A lone tyrosine stands among the leucines and charged side chains of a mostly helical site on our target, a MerR family transcriptional regulator from Commensalibacter.

Target sequence: MMTFEMFCLNLPEVTSAEIKIWIENQWLRPQEKDGNYLFQEIDEARVHLIIELRDDLGITEDAMSVVLNLLDQLYTTRRQMKYLCEVIATDHYPDTQQKLRHMMTQQVIVDL

Starting antibody Fv: VH: QITLKESGPTLVKPTQTLTLTCTFSGFSKFDILAEDSWIRQPPGKALEWLASIELVLYKEYNPSLKSRLTVTKDTSKNQVVLTMTNMDPVDTATYYCARELGPSEVYWGQGTLVTVSS VL: DIQMTQSPSSLSTSVGDRVTITCRASQDVIFLLAWYQQKPGKAPKLLIYDADSLKSGVASRFSGSGSGTDFTFTISSLQPEDVATYFCQQSLYNPLTFGQGTKLEIK

Every verdict on binding here is computed from predicted structures, not measured. Numbering runs sequentially along each chain. Antibody residues are marked heavy or light, and all others are the target's.

Problem: What happens with phenylalanine in place of heavy Leu55 and tryptophan in place of light Phe31?

Solution: Predicted affinity increases, making this the best design so far. Heavy Leu55 only grazes Leu49, whereas phenylalanine rests against Leu74, Tyr75 and Arg78. Tryptophan keeps Leu100 and Arg101 and adds Gln97, while heavy Glu60 gains a salt bridge to Arg79. Larger rings probably bury more surface, though either edit could be responsible.

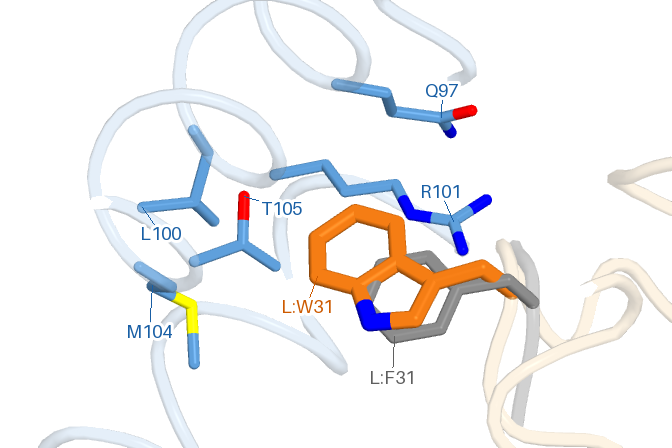
Tryptophan (orange) in place of light Phe31 (gray), with target Gln97, Leu100 and Arg101 in blue. These views use one predicted model apiece and draw its polar contacts as dashes; only those that persist from model to model count as bonds in the text.

Problem: Building on that, what about valine in place of heavy Tyr58 and serine in place of light Asp28?

Solution: The pair is predicted to be tolerated, with no advantage, and is not kept. Valine still meets Tyr75. Serine retains Ala89 but loses the hydrogen bonds to His92 and Gln97, suggesting that these are dispensable.

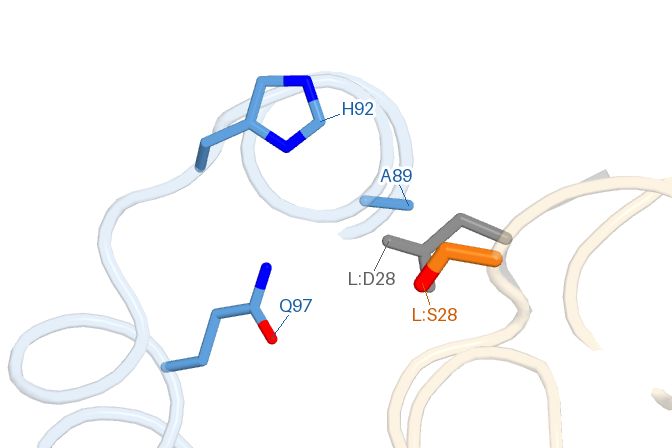
Serine in place of light Asp28, beside target Ala89, His92 and Gln97.

Problem: How does a candidate fare with phenylalanine in place of light Trp31 and serine in place of light Tyr93?

Solution: It comes out behind in the prediction. Phenylalanine trades Gln97 for Met104, and serine still touches Glu86. Both side chains shrink, so they may cover less of the target.

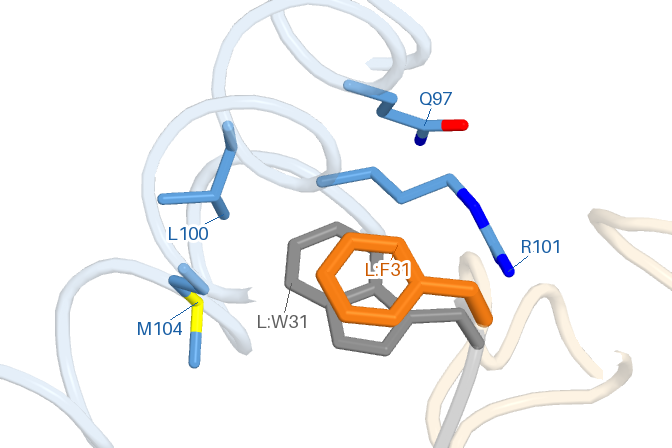
Phenylalanine in place of light Trp31, beside target Gln97, Leu100, Arg101 and Met104.

Problem: What follows from arginine in place of light Ile30 and tyrosine in place of light Trp31?

Solution: The predicted effect is strongly negative. The isoleucine lies against Cys85, Ala89 and Gln97, a patch that may suit a long, charged chain poorly. The candidate has no reliable pose, so its new contacts are unknown.

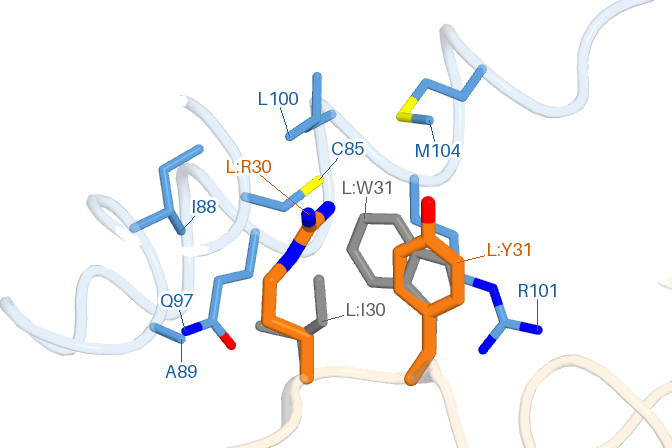
Arginine in place of light Ile30 and tyrosine in place of light Trp31, laid onto the earlier pose near target Cys85, Ala89 and Leu100.

Problem: What about valine in place of heavy Leu33 and phenylalanine in place of heavy Leu57?

Solution: Predicted affinity holds about level, and the best design so far stands. Valine preserves the Leu74 contact and the backbone hydrogen bond to Arg78. Phenylalanine keeps Ala45 and exchanges Leu49 for Ile42, one nonpolar neighbour for another.

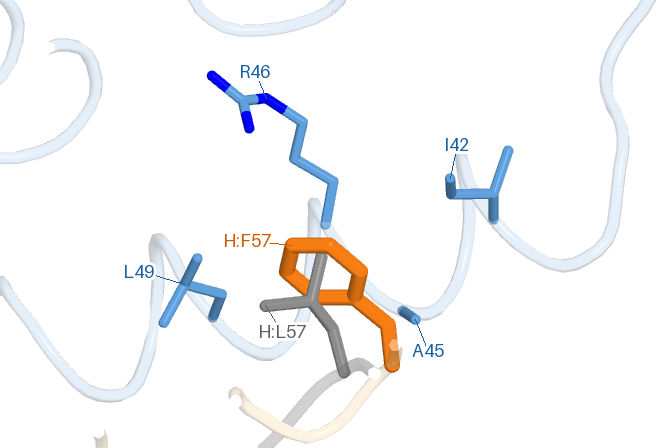
Phenylalanine in place of heavy Leu57, beside target Ile42, Ala45 and Leu49.

Problem: What would you expect from asparagine in place of heavy Tyr58 and tyrosine in place of light Trp31?

Solution: Predicted affinity decreases sharply. The old rings lie on Tyr75 and around Leu100 respectively, and smaller, more polar replacements may cover these surfaces badly. With the antibody's placement uncertain, that remains an inference.

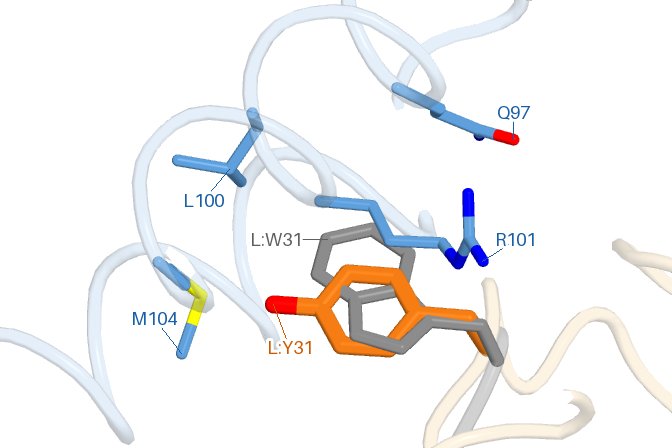
Tyrosine in place of light Trp31, beside target Gln97, Leu100 and Arg101.

Problem: And phenylalanine in place of heavy Leu33, with serine in place of light Leu92?

Solution: This is predicted to be severely damaging, and no trustworthy pose emerges. A rigid ring might crowd Leu74, where heavy Leu33 sits, or serine might sacrifice the packing of light Leu92 against Cys85 and Glu86.

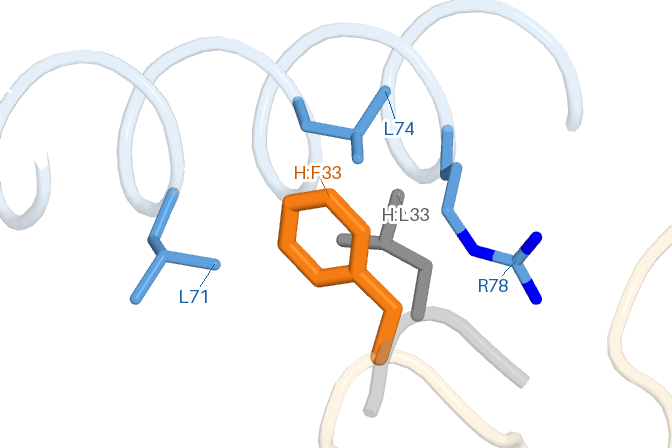
Phenylalanine in place of heavy Leu33, beside target Leu71, Leu74 and Arg78.

Problem: What comes of serine in place of heavy Val56 and phenylalanine in place of light Trp31?

Solution: The predicted effect is negative. Serine meets Tyr75 instead of Leu49, and phenylalanine again trades Gln97 for Met104. The antibody shifts, moving the salt bridge of heavy Glu54 from Arg78 to Arg79 and taking heavy Phe55 and heavy Tyr58 off Tyr75. Heavy Asp31 also nears Glu52, where like charges may repel.

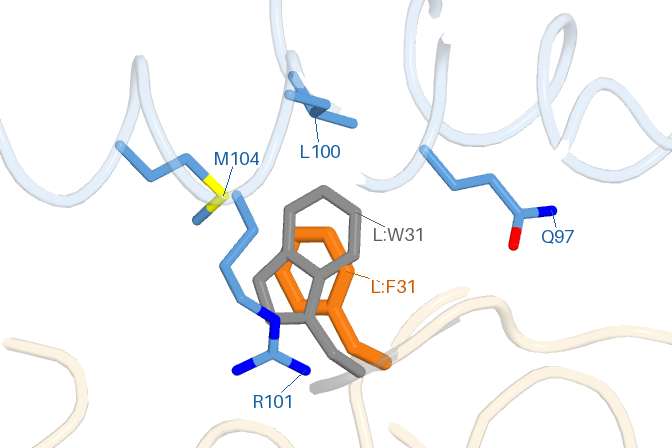
Phenylalanine in place of light Trp31, near target Gln97, Leu100 and Met104.

Problem: How about methionine in place of heavy Ile32 and histidine in place of light Ile30?

Solution: The candidate falls far behind in the prediction and cannot be placed with confidence. Heavy Ile32 touches target Leu57, and light Ile30 the patch around Ala89. A flexible chain or a polar ring may fit less snugly than isoleucine.

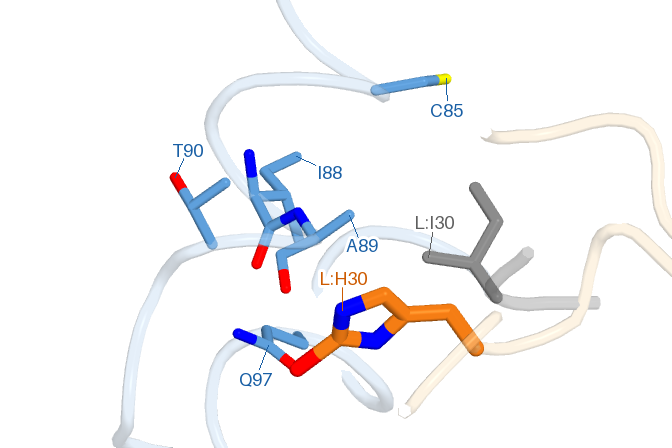
Histidine in place of light Ile30, beside target Cys85, Ala89 and Gln97.

Problem: What happens with glutamine in place of heavy Glu54 and aspartate in place of light Ile30?

Solution: There is a large decrease in predicted affinity. Neutral glutamine cannot keep the salt bridge to Arg78, and aspartate brings charge to a largely nonpolar patch. Either could matter, but there is no dependable pose to consult.

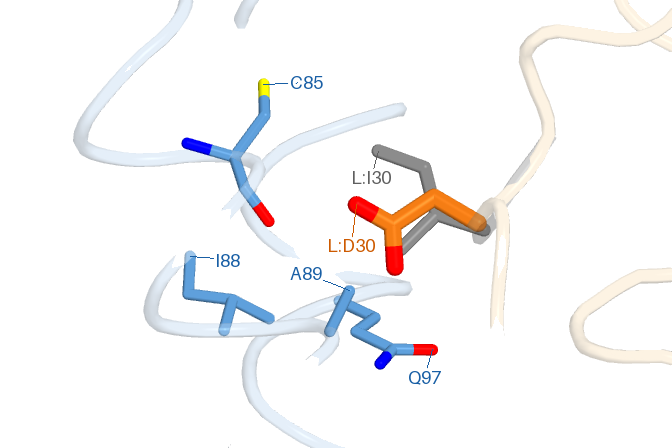
Aspartate in place of light Ile30, laid onto the earlier pose near target Cys85, Ala89 and Gln97.

Problem: Where do leucine in place of light Tyr93 and threonine in place of light Asn94 leave us?

Solution: They leave us behind in the prediction. Leucine still meets Glu86, while threonine loses a faint contact with Lys82. Small packing changes elsewhere run both ways, so the contacts offer no clear explanation.

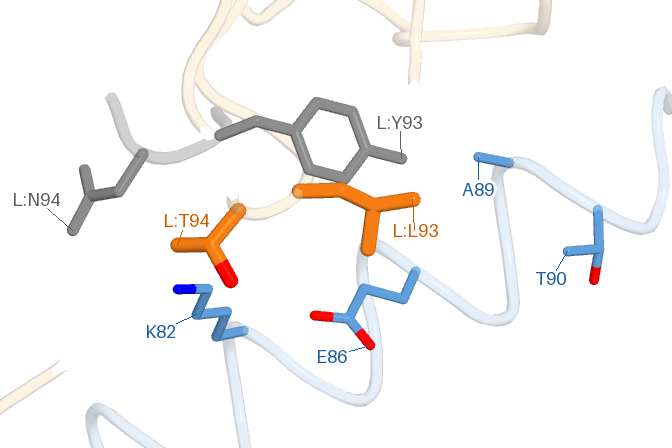
Leucine in place of light Tyr93 and threonine in place of light Asn94, beside target Lys82 and Glu86.

Problem: What about tyrosine in place of light Asp50 and tryptophan in place of light Asn94?

Solution: The pair is predicted to be damaging. Tyrosine keeps the backbone hydrogen bond to Arg101 and adds Thr105, while tryptophan, like asparagine, only brushes Lys82. Light Trp31 swaps packing on Gln97 for a hydrogen bond to its backbone. Losing negative charge near Arg101 may be the cost.

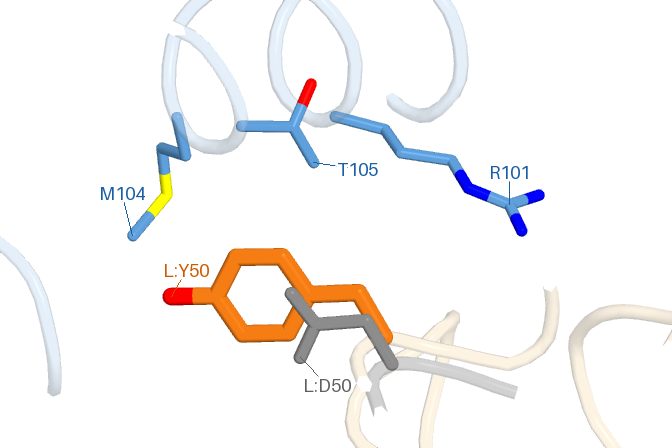
Tyrosine in place of light Asp50, beside target Arg101, Met104 and Thr105.

Problem: What would you expect from valine in place of heavy Phe55 and glycine in place of heavy Leu57?

Solution: The predicted effect is positive, and this becomes the best design so far. Valine merely skims Leu49, Glu52 and Tyr75, glycine hardly reaches Ala45, and the salt bridges to Arg78 and Arg79 disappear. However, heavy Leu33 and heavy Val56 now press on Tyr75, and heavy Tyr58 on Arg79. Less bulk may let these neighbours settle closer.

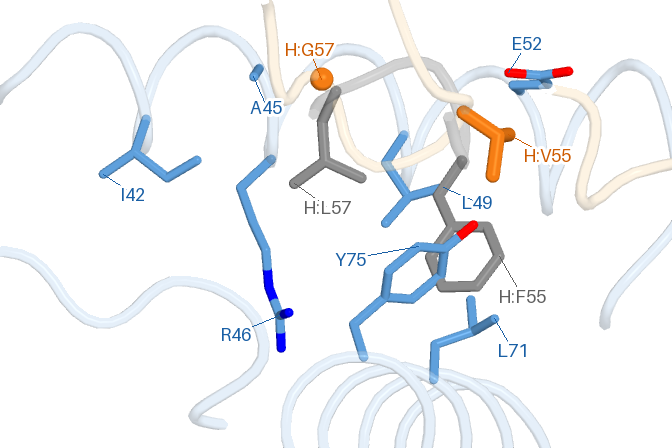
Valine in place of heavy Phe55 and glycine in place of heavy Leu57, beside target Ala45, Leu49 and Tyr75.

Problem: From there, what do isoleucine in place of heavy Leu33 and alanine in place of heavy Val55 do?

Solution: The predicted effect is about neutral, and neither edit is kept. Isoleucine covers Leu74 and Tyr75 as leucine does. Alanine just grazes Tyr75, but valine has little contact to lose.

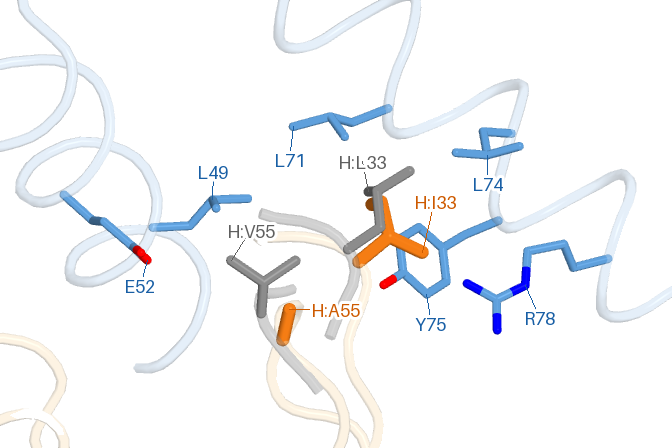
Isoleucine in place of heavy Leu33 and alanine in place of heavy Val55, beside target Leu74 and Tyr75.

Problem: What if methionine stands in place of both heavy Leu33 and light Leu92?

Solution: Predicted affinity decreases. Heavy Met33 keeps Leu74 and Tyr75, but light Met92 stops packing against Lys82, although its backbone bond survives. Light Ser91 loses its hydrogen bond to Lys82 and light Tyr93 leaves Glu86, suggesting that branched leucine seats this loop better.

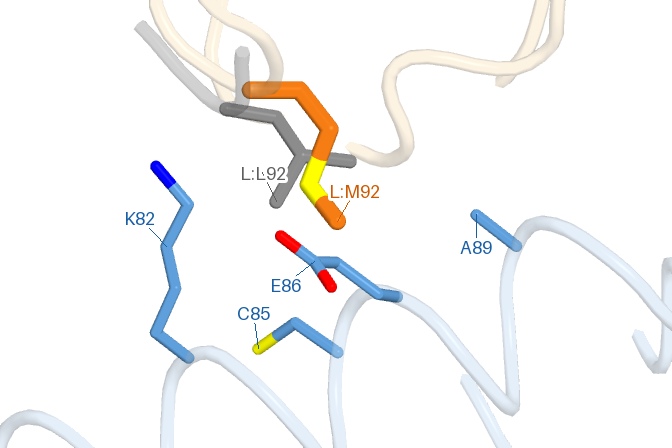
Methionine in place of light Leu92, beside target Lys82, Cys85 and Glu86.

Problem: How does a candidate fare with phenylalanine in place of heavy Val55 and glutamate in place of light Asp50?

Solution: It comes out ahead in the prediction, and both edits are kept. Where valine makes glancing contact, the ring lies against Leu49, Glu52 and Leu53, a different berth from its earlier one, perhaps allowed by heavy Gly57. Heavy Ile32 leaves target Leu57 for Leu71 and makes a backbone hydrogen bond to Tyr75. Glutamate preserves both the charge and the backbone bond to Arg101.

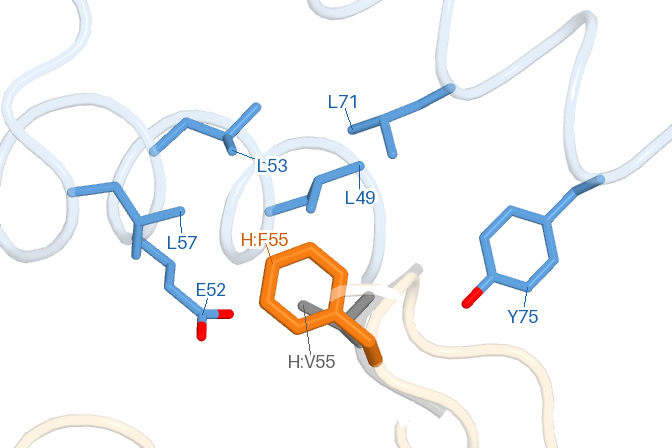
Phenylalanine in place of heavy Val55, beside target Leu49, Glu52 and Leu53.

This candidate is the best overall, far ahead of the start in the prediction. It differs from the start by heavy Phe55, heavy Gly57, light Trp31 and light Glu50.

Final design: VH: QITLKESGPTLVKPTQTLTLTCTFSGFSKFDILAEDSWIRQPPGKALEWLASIEFVGYKEYNPSLKSRLTVTKDTSKNQVVLTMTNMDPVDTATYYCARELGPSEVYWGQGTLVTVSS VL: DIQMTQSPSSLSTSVGDRVTITCRASQDVIWLLAWYQQKPGKAPKLLIYEADSLKSGVASRFSGSGSGTDFTFTISSLQPEDVATYFCQQSLYNPLTFGQGTKLEIK

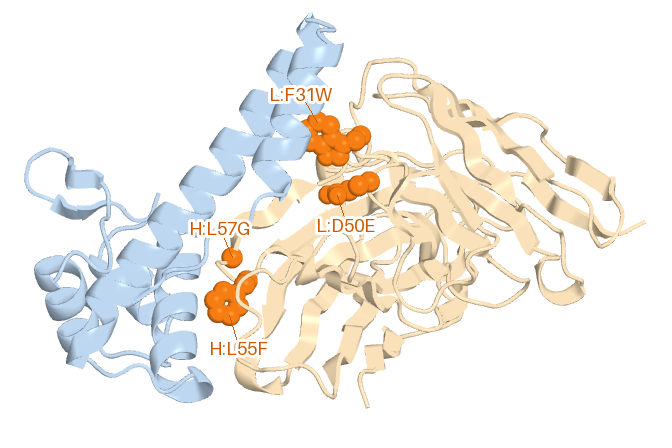
The final complex, with the target pale blue, the antibody pale orange and side chains that differ from the start as orange spheres.

So what does this target want? The edits all come in pairs, so preferences at single positions are inferred. On the light chain, the predictions favor tryptophan at 31 over Leu100 and Arg101, isoleucine at 30 against Cys85 and Ala89, leucine at 92 and tyrosine at 93 along Glu86, and acidic residues at 50 and 52 near Arg101.

On the heavy chain, they favor aliphatic side chains at 32, 33 and 56 around Tyr75, and phenylalanine at 55 by Leu49 together with glycine at 57. Salt bridges to Glu41, Glu52 and Arg79 border this packing. The predictions count against charged or polar residues at light 30, smaller rings at light 31, and serine or methionine at light 92.